# An antibody Fv at the surface of an ArsR family regulator

The target was an ArsR family transcriptional regulator from Pseudobdellovibrionaceae.

Target sequence: MLAELVGSKTTEKCLIYLAGQGEAYPLEISKTFGISNTQVIRTLNKLEQADILVGQEVGRLRMYSLNSRWILAKELKAMLDKVLMMMPLEEQEKYFMKRKRPRKKNKVI

Starting heavy (HC) and light (LC) chains, each numbered sequentially: VH: EVQLVESGGGLVQPGGSLRLSCAASGFNGKAFYAHWVRQAPGKGLEWVASIDLYSGDTYYADSVKGRFTISADTSKNTAYLQMNSLRAEDTAVYYCARSFRASRSRALVYWGQGTLVTVSS VL: DIQMTQSPSSLSASVGDRVTITCRASQSISDKLAWYQQKPGKAPKLLIYSATTLRSGVPSRFSGSRSGTDFTLTISSLQPEDFATYYCQQGYTNPLTFGQGTKVEIK

Here is the predicted structure of the unmutated complex.
Amino acid sequence: MLAELVGSKTTEKCLIYLAGQGEAYPLEISKTFGISNTQVIRTLNKLEQADILVGQEVGRLRMYSLNSRWILAKELKAMLDKVLMMMPLEEQEKYFMKRKRPRKKNKVI
Amino acid sequence: EVQLVESGGGLVQPGGSLRLSCAASGFNGKAFYAHWVRQAPGKGLEWVASIDLYSGDTYYADSVKGRFTISADTSKNTAYLQMNSLRAEDTAVYYCARSFRASRSRALVYWGQGTLVTVSS
Amino acid sequence: DIQMTQSPSSLSASVGDRVTITCRASQSISDKLAWYQQKPGKAPKLLIYSATTLRSGVPSRFSGSRSGTDFTLTISSLQPEDFATYYCQQGYTNPLTFGQGTKVEIK
């Protein structure tokens, strides 16, 4: 897997999740992979400082996505898509199908 | 629990237009293609159109190019099929479906129950 | 366009029989083949993807195999609920194409 190439499991999971979903808040990644929210935020900020990601303020939360203007953006996306393609269907279902919409007034945006 | 619900089918005259919708629940985000697949009465399955929910890239069967437009609003978890210049041979049950965008095969993992479009004078 | 030729177009079998349905691609599609089950009045249901991989929750009596451009769906011991029409589909290239279907009738 990419963890050895990119230097950490957290970095791998953040990149894979963003390549699959397009965008995410840190808490989504934290809940999907069971990684502390603090560690996810630190990793996303580091990647943003390197211009690999872009962050956008949405209310009180920061939403991250892959930076399409980064010089290696296409190559990174192609590599991440290949990793996703090698995942079993059940694993992709686990990562990208778990989020039910809250049905009541206490939904989290 | 994943649900796909099609709507907008009905009876229309040749040359007319309809807009189909496919509302998704139980998942959201951009990890999928959205597809339309149709089945004429008593016949097999025919792929109609796809949209890559990540990139917005669209793909069409030759039989519908120039007449049908697939689109999506990912904020509403809804895909659409605008059908113009309808012909009798477009009469079918129209299913929406999803495949994972980064898949080894483009297997249609989730399906709606379909909406009937009848093109008849 | 890749044509998917499915055979037989229909068959009748008894509960407990071994049923085999074949699908031939007009060119190489690698392992990019899916099998679907469709019951009357219902949407298709994915059984097998990547030619041989059984979807979670599908009974183990279903299996898929590949030899070159020839693909096979096997039901090892037919059950009453397996009465349906079965389709293959290639996902190698656009346009996505389906076999014409095989109707399995239980005697």
């Amino acid at each position: 897997m990419l963890a050895e190439l990119v230097g950490s499991k957290t970095t791998e999971k953040c990149l894979i999740y963003l390549a699959g979903q397009g965008e995410a808040y840190p808490l989504e990644i934290s809940k999907t992979f069971g990684i502390s929210n603090t560690q996810v935020i630190r990793t996303l900020n580091k990647l943003e400082q390197a211009d690999i990601l872009v962050g956008q303020e949405v209310g009180r939360l920061r939403m991250y996505s892959l930076n399409s203007r980064w010089i290696l953006a296409k190559e990174l996306k192609a590599m991440l898509d290949k990793v996703l393609m090698m995942m079993p269907l059940e694993e992709q279902e686990k990562y990208f199908m778990k989020r039910k919409r809250p049905r009541k007034k206490n939904k989290v945006i | 629990e994943v649900q796909l619900v099609e709507s907008g089918g009905g009876l229309v005259q040749p040359g007319g237009s309809l807009r189909l919708s496919c509302a998704a629940s139980g998942f959201n985000g951009k990890a999928f293609y959205a597809h339309w697949v149709r089945q004429a009465p008593g016949k097999g399955l025919e792929w109609v159109a796809s949209i890559d929910l990540y990139s917005g890239d669209t793909y069409y069967a030759d039989s519908v190019k120039g007449r049908f437009t697939i689109s999506a609003d990912t904020s509403k978890n809804t895909a659409y099929l605008q059908m113009n210049s309808l012909r009798a041979e477009d009469t079918a049950v129209y299913y929406c479906a999803r495949s994972f965008r980064a898949s080894r095969s483009r297997a249609l993992v989730y399906w709606g129950q379909g909406t009937l479009v009848t093109v008849s004078s | 366009d890749i044509q998917m030729t499915q055979s037989p177009s229909s068959l009748s079998a008894s509960v407990g029989d071994r049923v085999t349905i074949t699908c031939r691609a007009s060119q190489s599609i690698s392992d990019k083949l899916a099998w679907y089950q469709q019951k009357p009045g219902k949407a298709p249901k994915l059984l097998i993807y990547s030619a041989t991989t059984l979807r979670s929750g599908v009974p183990s009596r279903f299996s898929g195999s590949r030899s070159g451009t020839d693909f096979t769906l096997t039901i090892s011991s037919l059950q009453p609920e397996d009465f349906a029409t079965y389709y293959c589909q290639q996902g190698y290239t656009n346009p996505l194409t389906f076999g014409q279907g095989t109707k399995v009738e239980i005697k």

Every structure and binding outcome here was predicted by computation rather than measured.

## CDR-H1 and the light chain

The first step combined HC F27->Q and LC Y49->M. HC F27 had packed against the target's M97, while framework residue LC Y49 touched L89 and hydrogen-bonded to E90 (residues without a chain label are the target's). The variant was predicted to fall far short of the starting design, which remained the current lead. No reliable pose emerged; losing either aromatic ring could have been responsible.

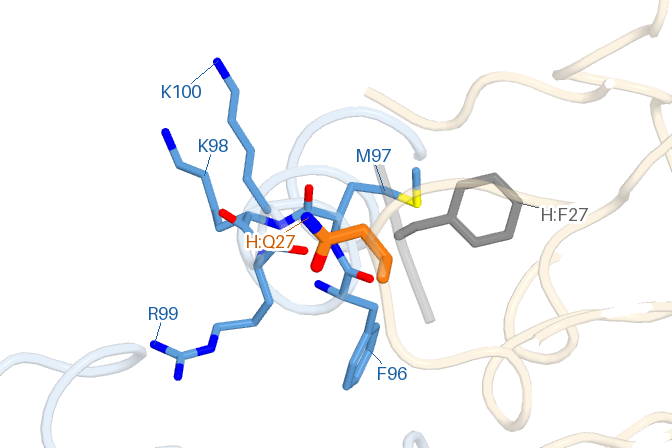
HC F27->Q overlaid on the earlier pose near target F96, M97 and K98, with the old side chain gray, the new one orange and target residues blue. The close-ups each come from a single predicted structure, whose polar contacts are dashed; the description keeps to bonds found in a majority of the models.

Next came HC N28->Q, A31->L and F100->E. HC N28 had grazed Q21 and F96, HC A31 met G20 and F96, and HC F100 lay against L89, Q92, E93 and F96. With these mutations, the complex was expected to be much less stable, and its pose was uncertain. One plausible cause was placing a negative charge among hydrophobic residues and beside E93.

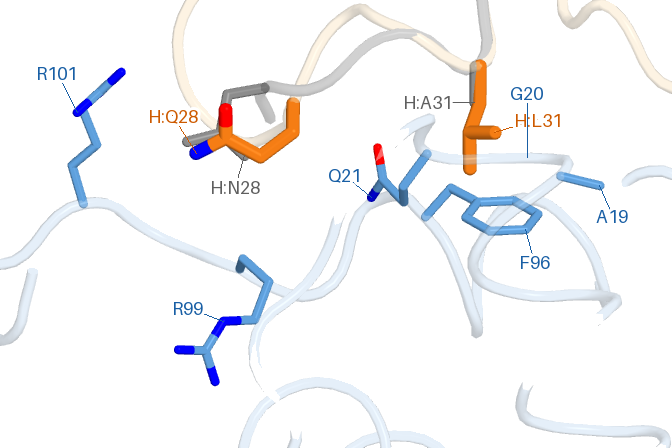
HC N28->Q and A31->L overlaid on the earlier pose near target G20, Q21 and F96.

LC T93->S changed a CDR-L3 residue with no stable target contact. Between variant and current lead, neither was the better predicted binder, so threonine stayed. Serine also made no steady contact, which probably explained the tie.

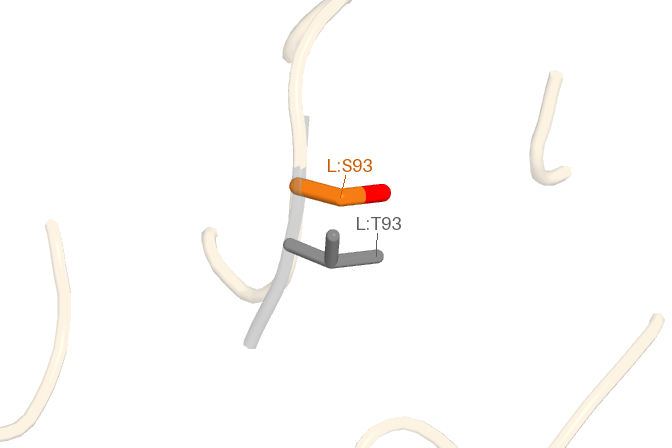
LC T93->S, with no target residue close enough to show.

HC G29->F, F32->Y and Y110->P followed. HC G29 had brushed Q21, HC F32 packed on M97, and HC Y110 touched M97 and hydrogen-bonded to E93. The variant was modelled as far inferior to the current lead and had no dependable pose. Proline could not supply tyrosine's hydroxyl, and replacing glycine may have strained CDR-H1.

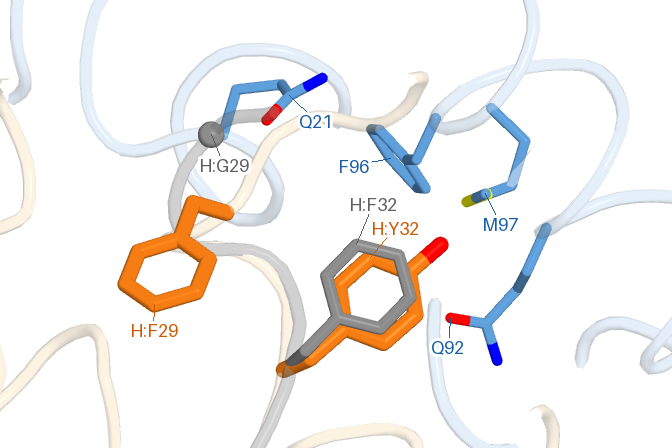
HC F32->Y and G29->F overlaid on the earlier pose near target Q21, F96 and M97.

## CDR-H3 and the target helices

HC A102->V was paired with LC T52->S. The alanine had touched L84 and made a backbone hydrogen bond to Q92; the threonine had no steady contact. The complex was predicted to be more stable, and the variant became the current lead. Valine kept the alanine's contacts and reached D81 and M85, while HC F32 picked up F96. Since LC S52 stayed off the target, fuller packing by valine was the likelier cause, though it was never tested alone.

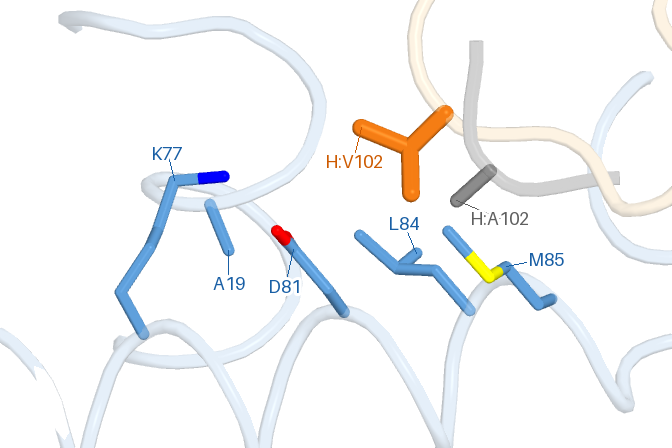
HC A102->V beside target D81, L84 and M85.

HC V109->A shortened a side chain that rested on L89. The prediction favored neither design, and the current lead stood. Alanine still reached L89 and HC F100 gained M97, suggesting that valine's extra bulk was dispensable.

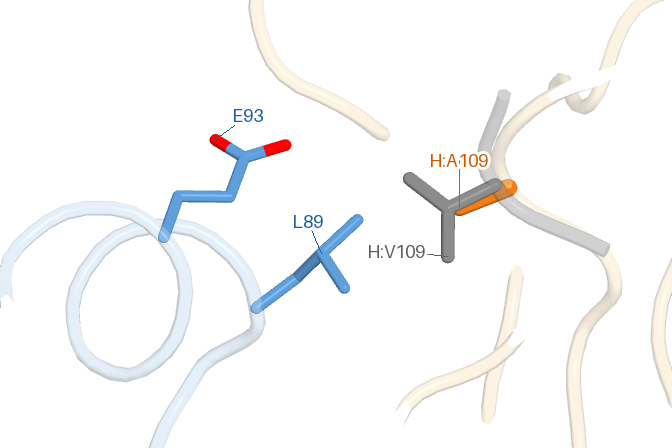
HC V109->A beside target L89 and E93.

The next step joined HC K30->N, HC R101->H and LC S56->R. HC K30 had bonded to Q21 through its backbone and formed a salt bridge with E23. HC R101 hydrogen-bonded to the backbone of A19 and G20, and LC S56 held E90. The variant was predicted to do far worse than the current lead, with no trustworthy pose. Asparagine lacked the salt bridge's charge and histidine lacked arginine's reach; either could have mattered.

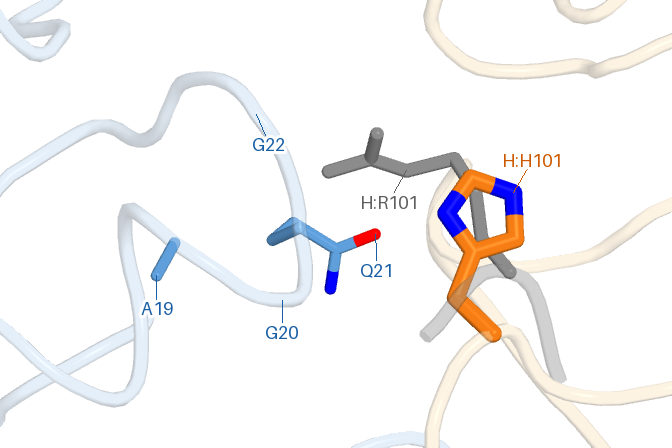
HC R101->H overlaid on the earlier pose near target A19 and G20.

HC A107->P, HC V109->A and LC N94->Y came together. Of the old residues, only HC V109 had a steady contact, with L89. The complex was computed to be more stable, and all three mutations entered the current lead. HC P107 and A109 just grazed L89, LC Y94 made no steady contact, HC F100 gained M97, and LC S56 lost E90. These contacts did not readily explain the gain. HC V109->A alone had been neutral, so perhaps proline helped by stiffening CDR-H3.

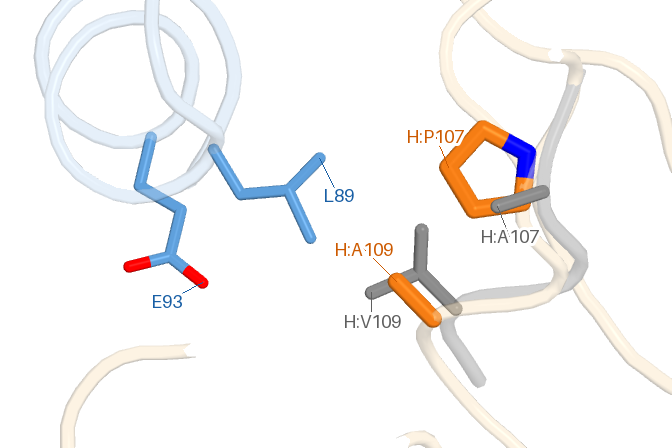
HC V109->A and A107->P near target L89 and E93.

## Aromatic packing and backbone contacts

HC F32->S, F100->L and Y110->W altered the rings around M97. HC F32 had also touched F96, HC F100 spanned L89, Q92, E93, F96 and M97, and HC Y110 bonded to E93. The current lead was by far the better predicted binder. The variant had no convincing pose, perhaps because this cluster depended on ring shape as well as hydrophobicity.

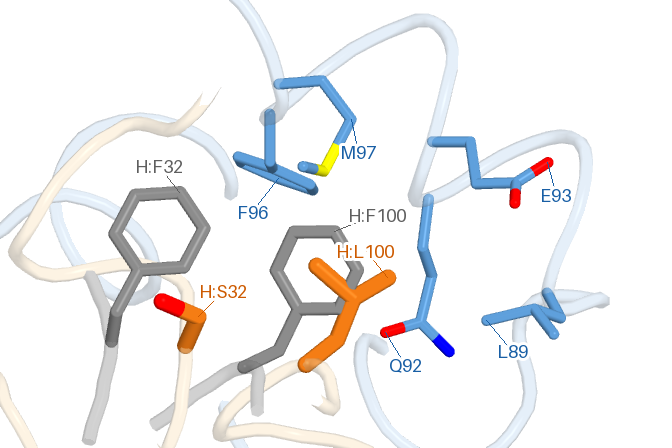
HC F100->L and F32->S near target L89, F96 and M97.

HC R101->L and LC R55->N replaced one arginine that bonded to the A19 and G20 backbone and another that packed on L89. The variant was predicted to trail the current lead by a wide margin, and its placement was unresolved. Leucine removed a like charge near K77, but its side chain could donate no hydrogen bonds, probably a greater cost.

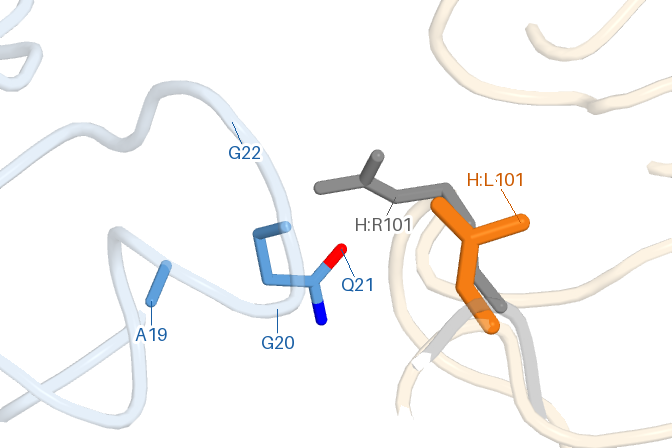
HC R101->L overlaid on the earlier pose near target A19 and G20.

HC N28->K, F100->N and V102->W followed. HC N28 had hydrogen-bonded to Y17, Q21, T32 and F96, HC F100 covered the patch from L89 to M97, and HC V102 packed on D81, L84 and M85. A much less stable complex was predicted. Lysine lost Y17 but reached K98, tryptophan added G20, and asparagine retained only Q92. HC K30 and A31 lost their bonds to Q21, and the E23 salt bridge disappeared. Lost phenylalanine packing and a disturbed CDR-H1 were both plausible causes.

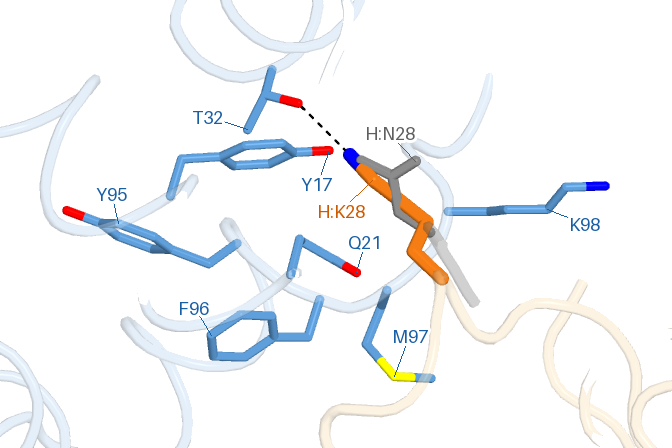
HC N28->K near target Y17, Q21, T32, F96 and K98.

HC F100->P and R101->S changed the neighbors that had engaged the L89 to M97 patch and the A19 and G20 backbone, respectively. Of the two designs, the current lead was expected to bind far better. No credible pose was found, presumably because neither short replacement could reach as far.

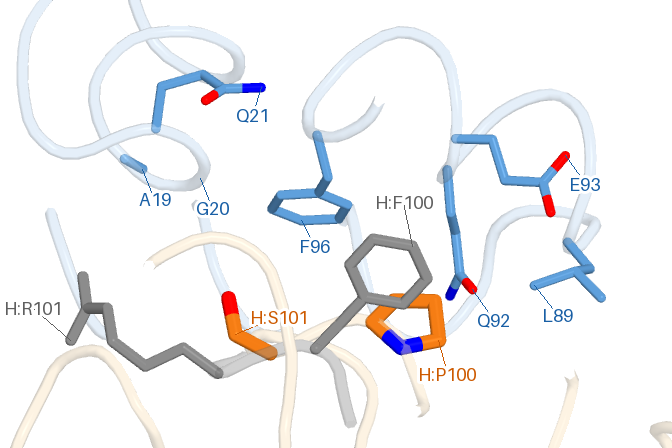
HC F100->P and R101->S near target A19, G20, L89 and F96.

HC R101->T then changed that backbone-binding arginine alone. The variant was predicted to perform far below the current lead, again without a reliable pose. This isolated arginine's importance: threonine, like histidine, leucine and serine, probably could not deliver hydrogen bonds to A19 and G20.

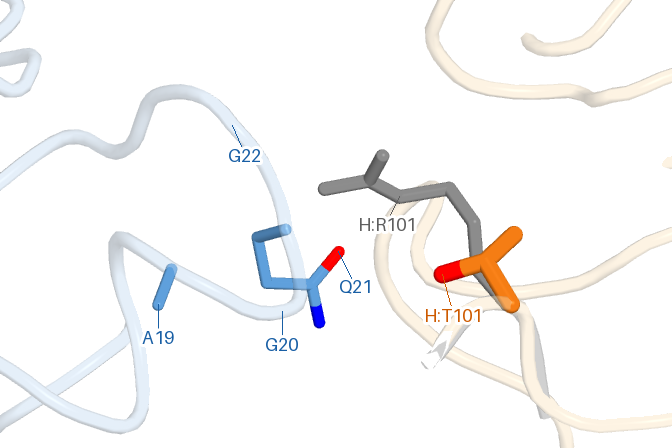
HC R101->T overlaid on the earlier pose near target A19 and G20.

HC F32->L, P107->S and Y110->S came next. HC F32 had packed on F96 and M97, HC P107 grazed L89, and HC Y110 engaged E93 and M97. The modelled complex was much less stable, and its geometry uncertain. Removing rings from around M97 was a likely cause, although a looser CDR-H3 could have contributed.

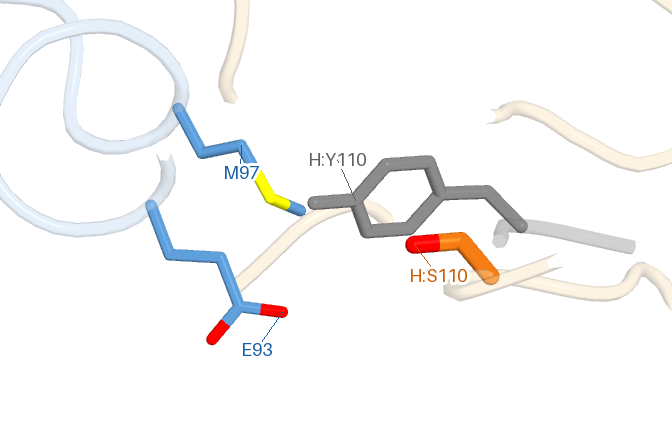
HC Y110->S beside target E93 and M97.

## CDR-H1 beside the target's G20 and Q21

HC A31->F enlarged a residue that had nestled against G20, Q21 and F96, with a backbone hydrogen bond to Q21. The current lead was the far stronger predicted binder. Phenylalanine reached L84 but lost Q21, while HC N28 lost Y17, HC K30 lost E23 and HC R101 lost A19. The ring seemed to displace its neighbors, outweighing new light-chain hydrogen bonds to E90.

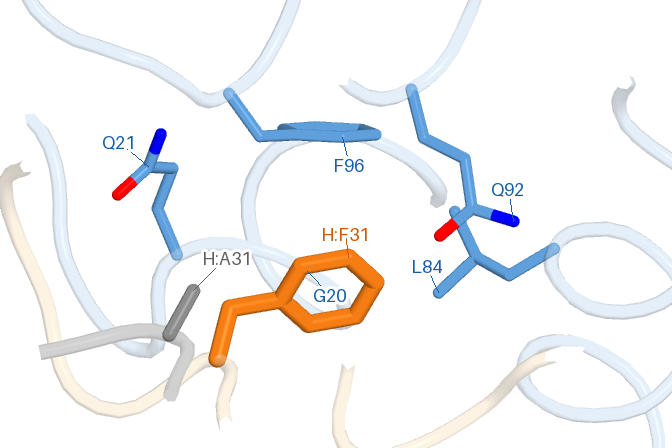
HC A31->F among target G20, Q21, L84 and F96.

HC Y33->T replaced a CDR-H1 residue with no steady target contact. The variant was predicted to outperform the current lead and took its place. Threonine made no steady contact either, though LC S56 regained its hydrogen bond and packing with E90. The benefit was presumably indirect, and the contacts left its mechanism unclear.

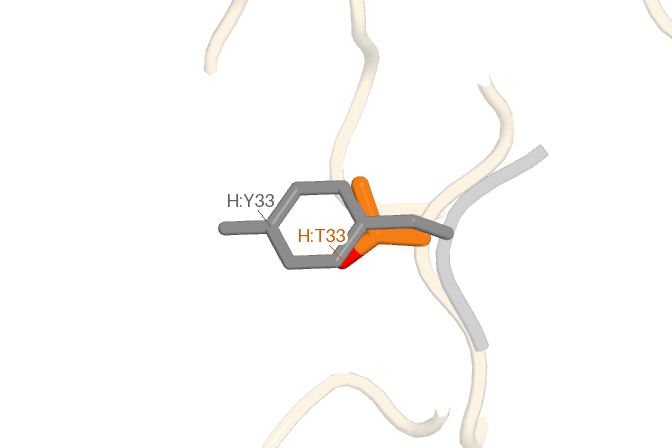
HC Y33->T, with no target residue close enough to show.

HC A31->Y was combined with LC R55->F. The alanine had touched Q21 and F96; the arginine packed on L89 and formed a salt bridge with E93. With both mutations, the complex was expected to be far less stable, and no firm pose emerged. Tyrosine probably crowded the site as phenylalanine had, and LC F55 could not form the salt bridge.

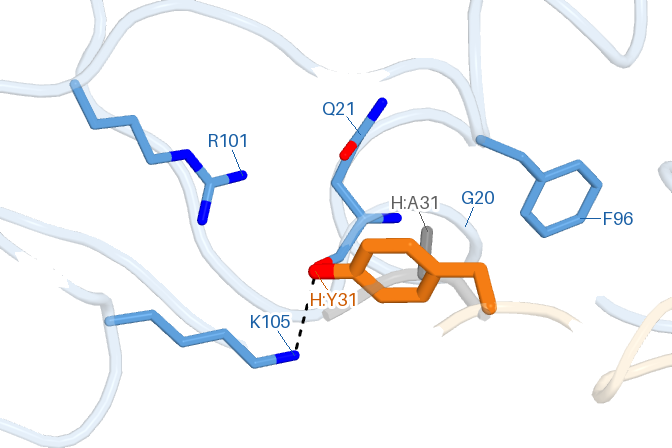
HC A31->Y overlaid on the earlier pose near target G20, Q21 and F96.

HC F27->Q, HC Y110->M and LC R55->K changed residues that had contacted M97, both E93 and M97, and both L89 and E93, respectively. Prediction strongly favored the current lead over this variant. Lysine preserved arginine's contacts, but methionine kept only M97. Glutamine left M97 for Y17, Q21, F96 and K98, while HC G26 and N28 lost their backbone pairing with K98 and F96. The new polar contacts apparently could not compensate for the lost rings and the shifted loop.

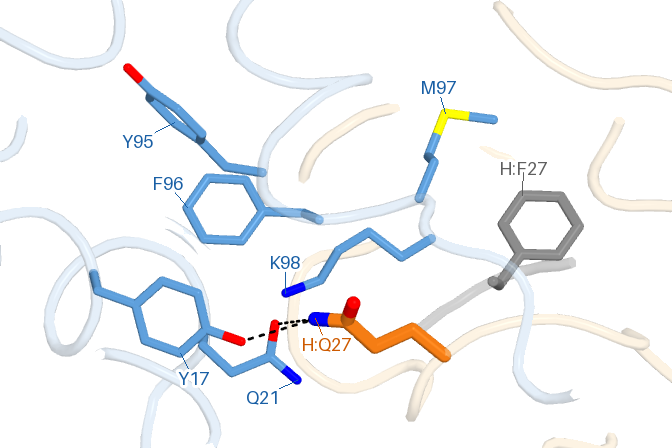
HC F27->Q near target Y17, Q21, F96, M97 and K98.

## What the target asks of a binder

The best design carried HC Y33->T, A102->V, A107->P and V109->A with LC T52->S and N94->Y. It was predicted to bind far better than the starting design, through a confidently modelled interface.

Its sequences: VH: EVQLVESGGGLVQPGGSLRLSCAASGFNGKAFTAHWVRQAPGKGLEWVASIDLYSGDTYYADSVKGRFTISADTSKNTAYLQMNSLRAEDTAVYYCARSFRVSRSRPLAYWGQGTLVTVSS VL: DIQMTQSPSSLSASVGDRVTITCRASQSISDKLAWYQQKPGKAPKLLIYSASTLRSGVPSRFSGSRSGTDFTLTISSLQPEDFATYYCQQGYTYPLTFGQGTKVEIK

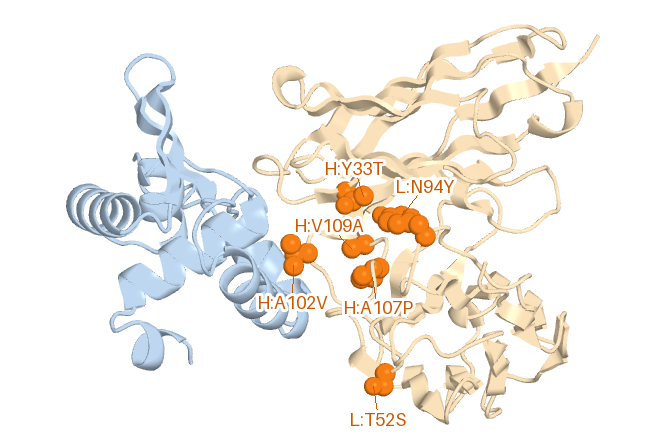
The final complex, with the target pale blue, the binder pale orange and side chains changed from the start as orange spheres.

The predictions favored aromatic residues at HC F27, F32, F100 and Y110 around the target's L89, F96 and M97, although these were only ever changed in combination. The firmest evidence supported a long hydrogen-bond donor, arginine, at HC 101 for the A19 and G20 backbone, and a small residue at HC 31 beside Q21. A modest hydrophobic side chain at HC 102 appeared to suit L84 and M85, and alanine sufficed at HC 109.

Around this core, the favored design placed positive charges at HC K30 and LC R55 against E23 and E93, and paired the CDR-H1 backbone with F96 and K98. The predictions argued against shortening HC R101, enlarging HC A31 or stripping the aromatic cluster, while leaving room for gains at positions off the contact surface, such as HC 33.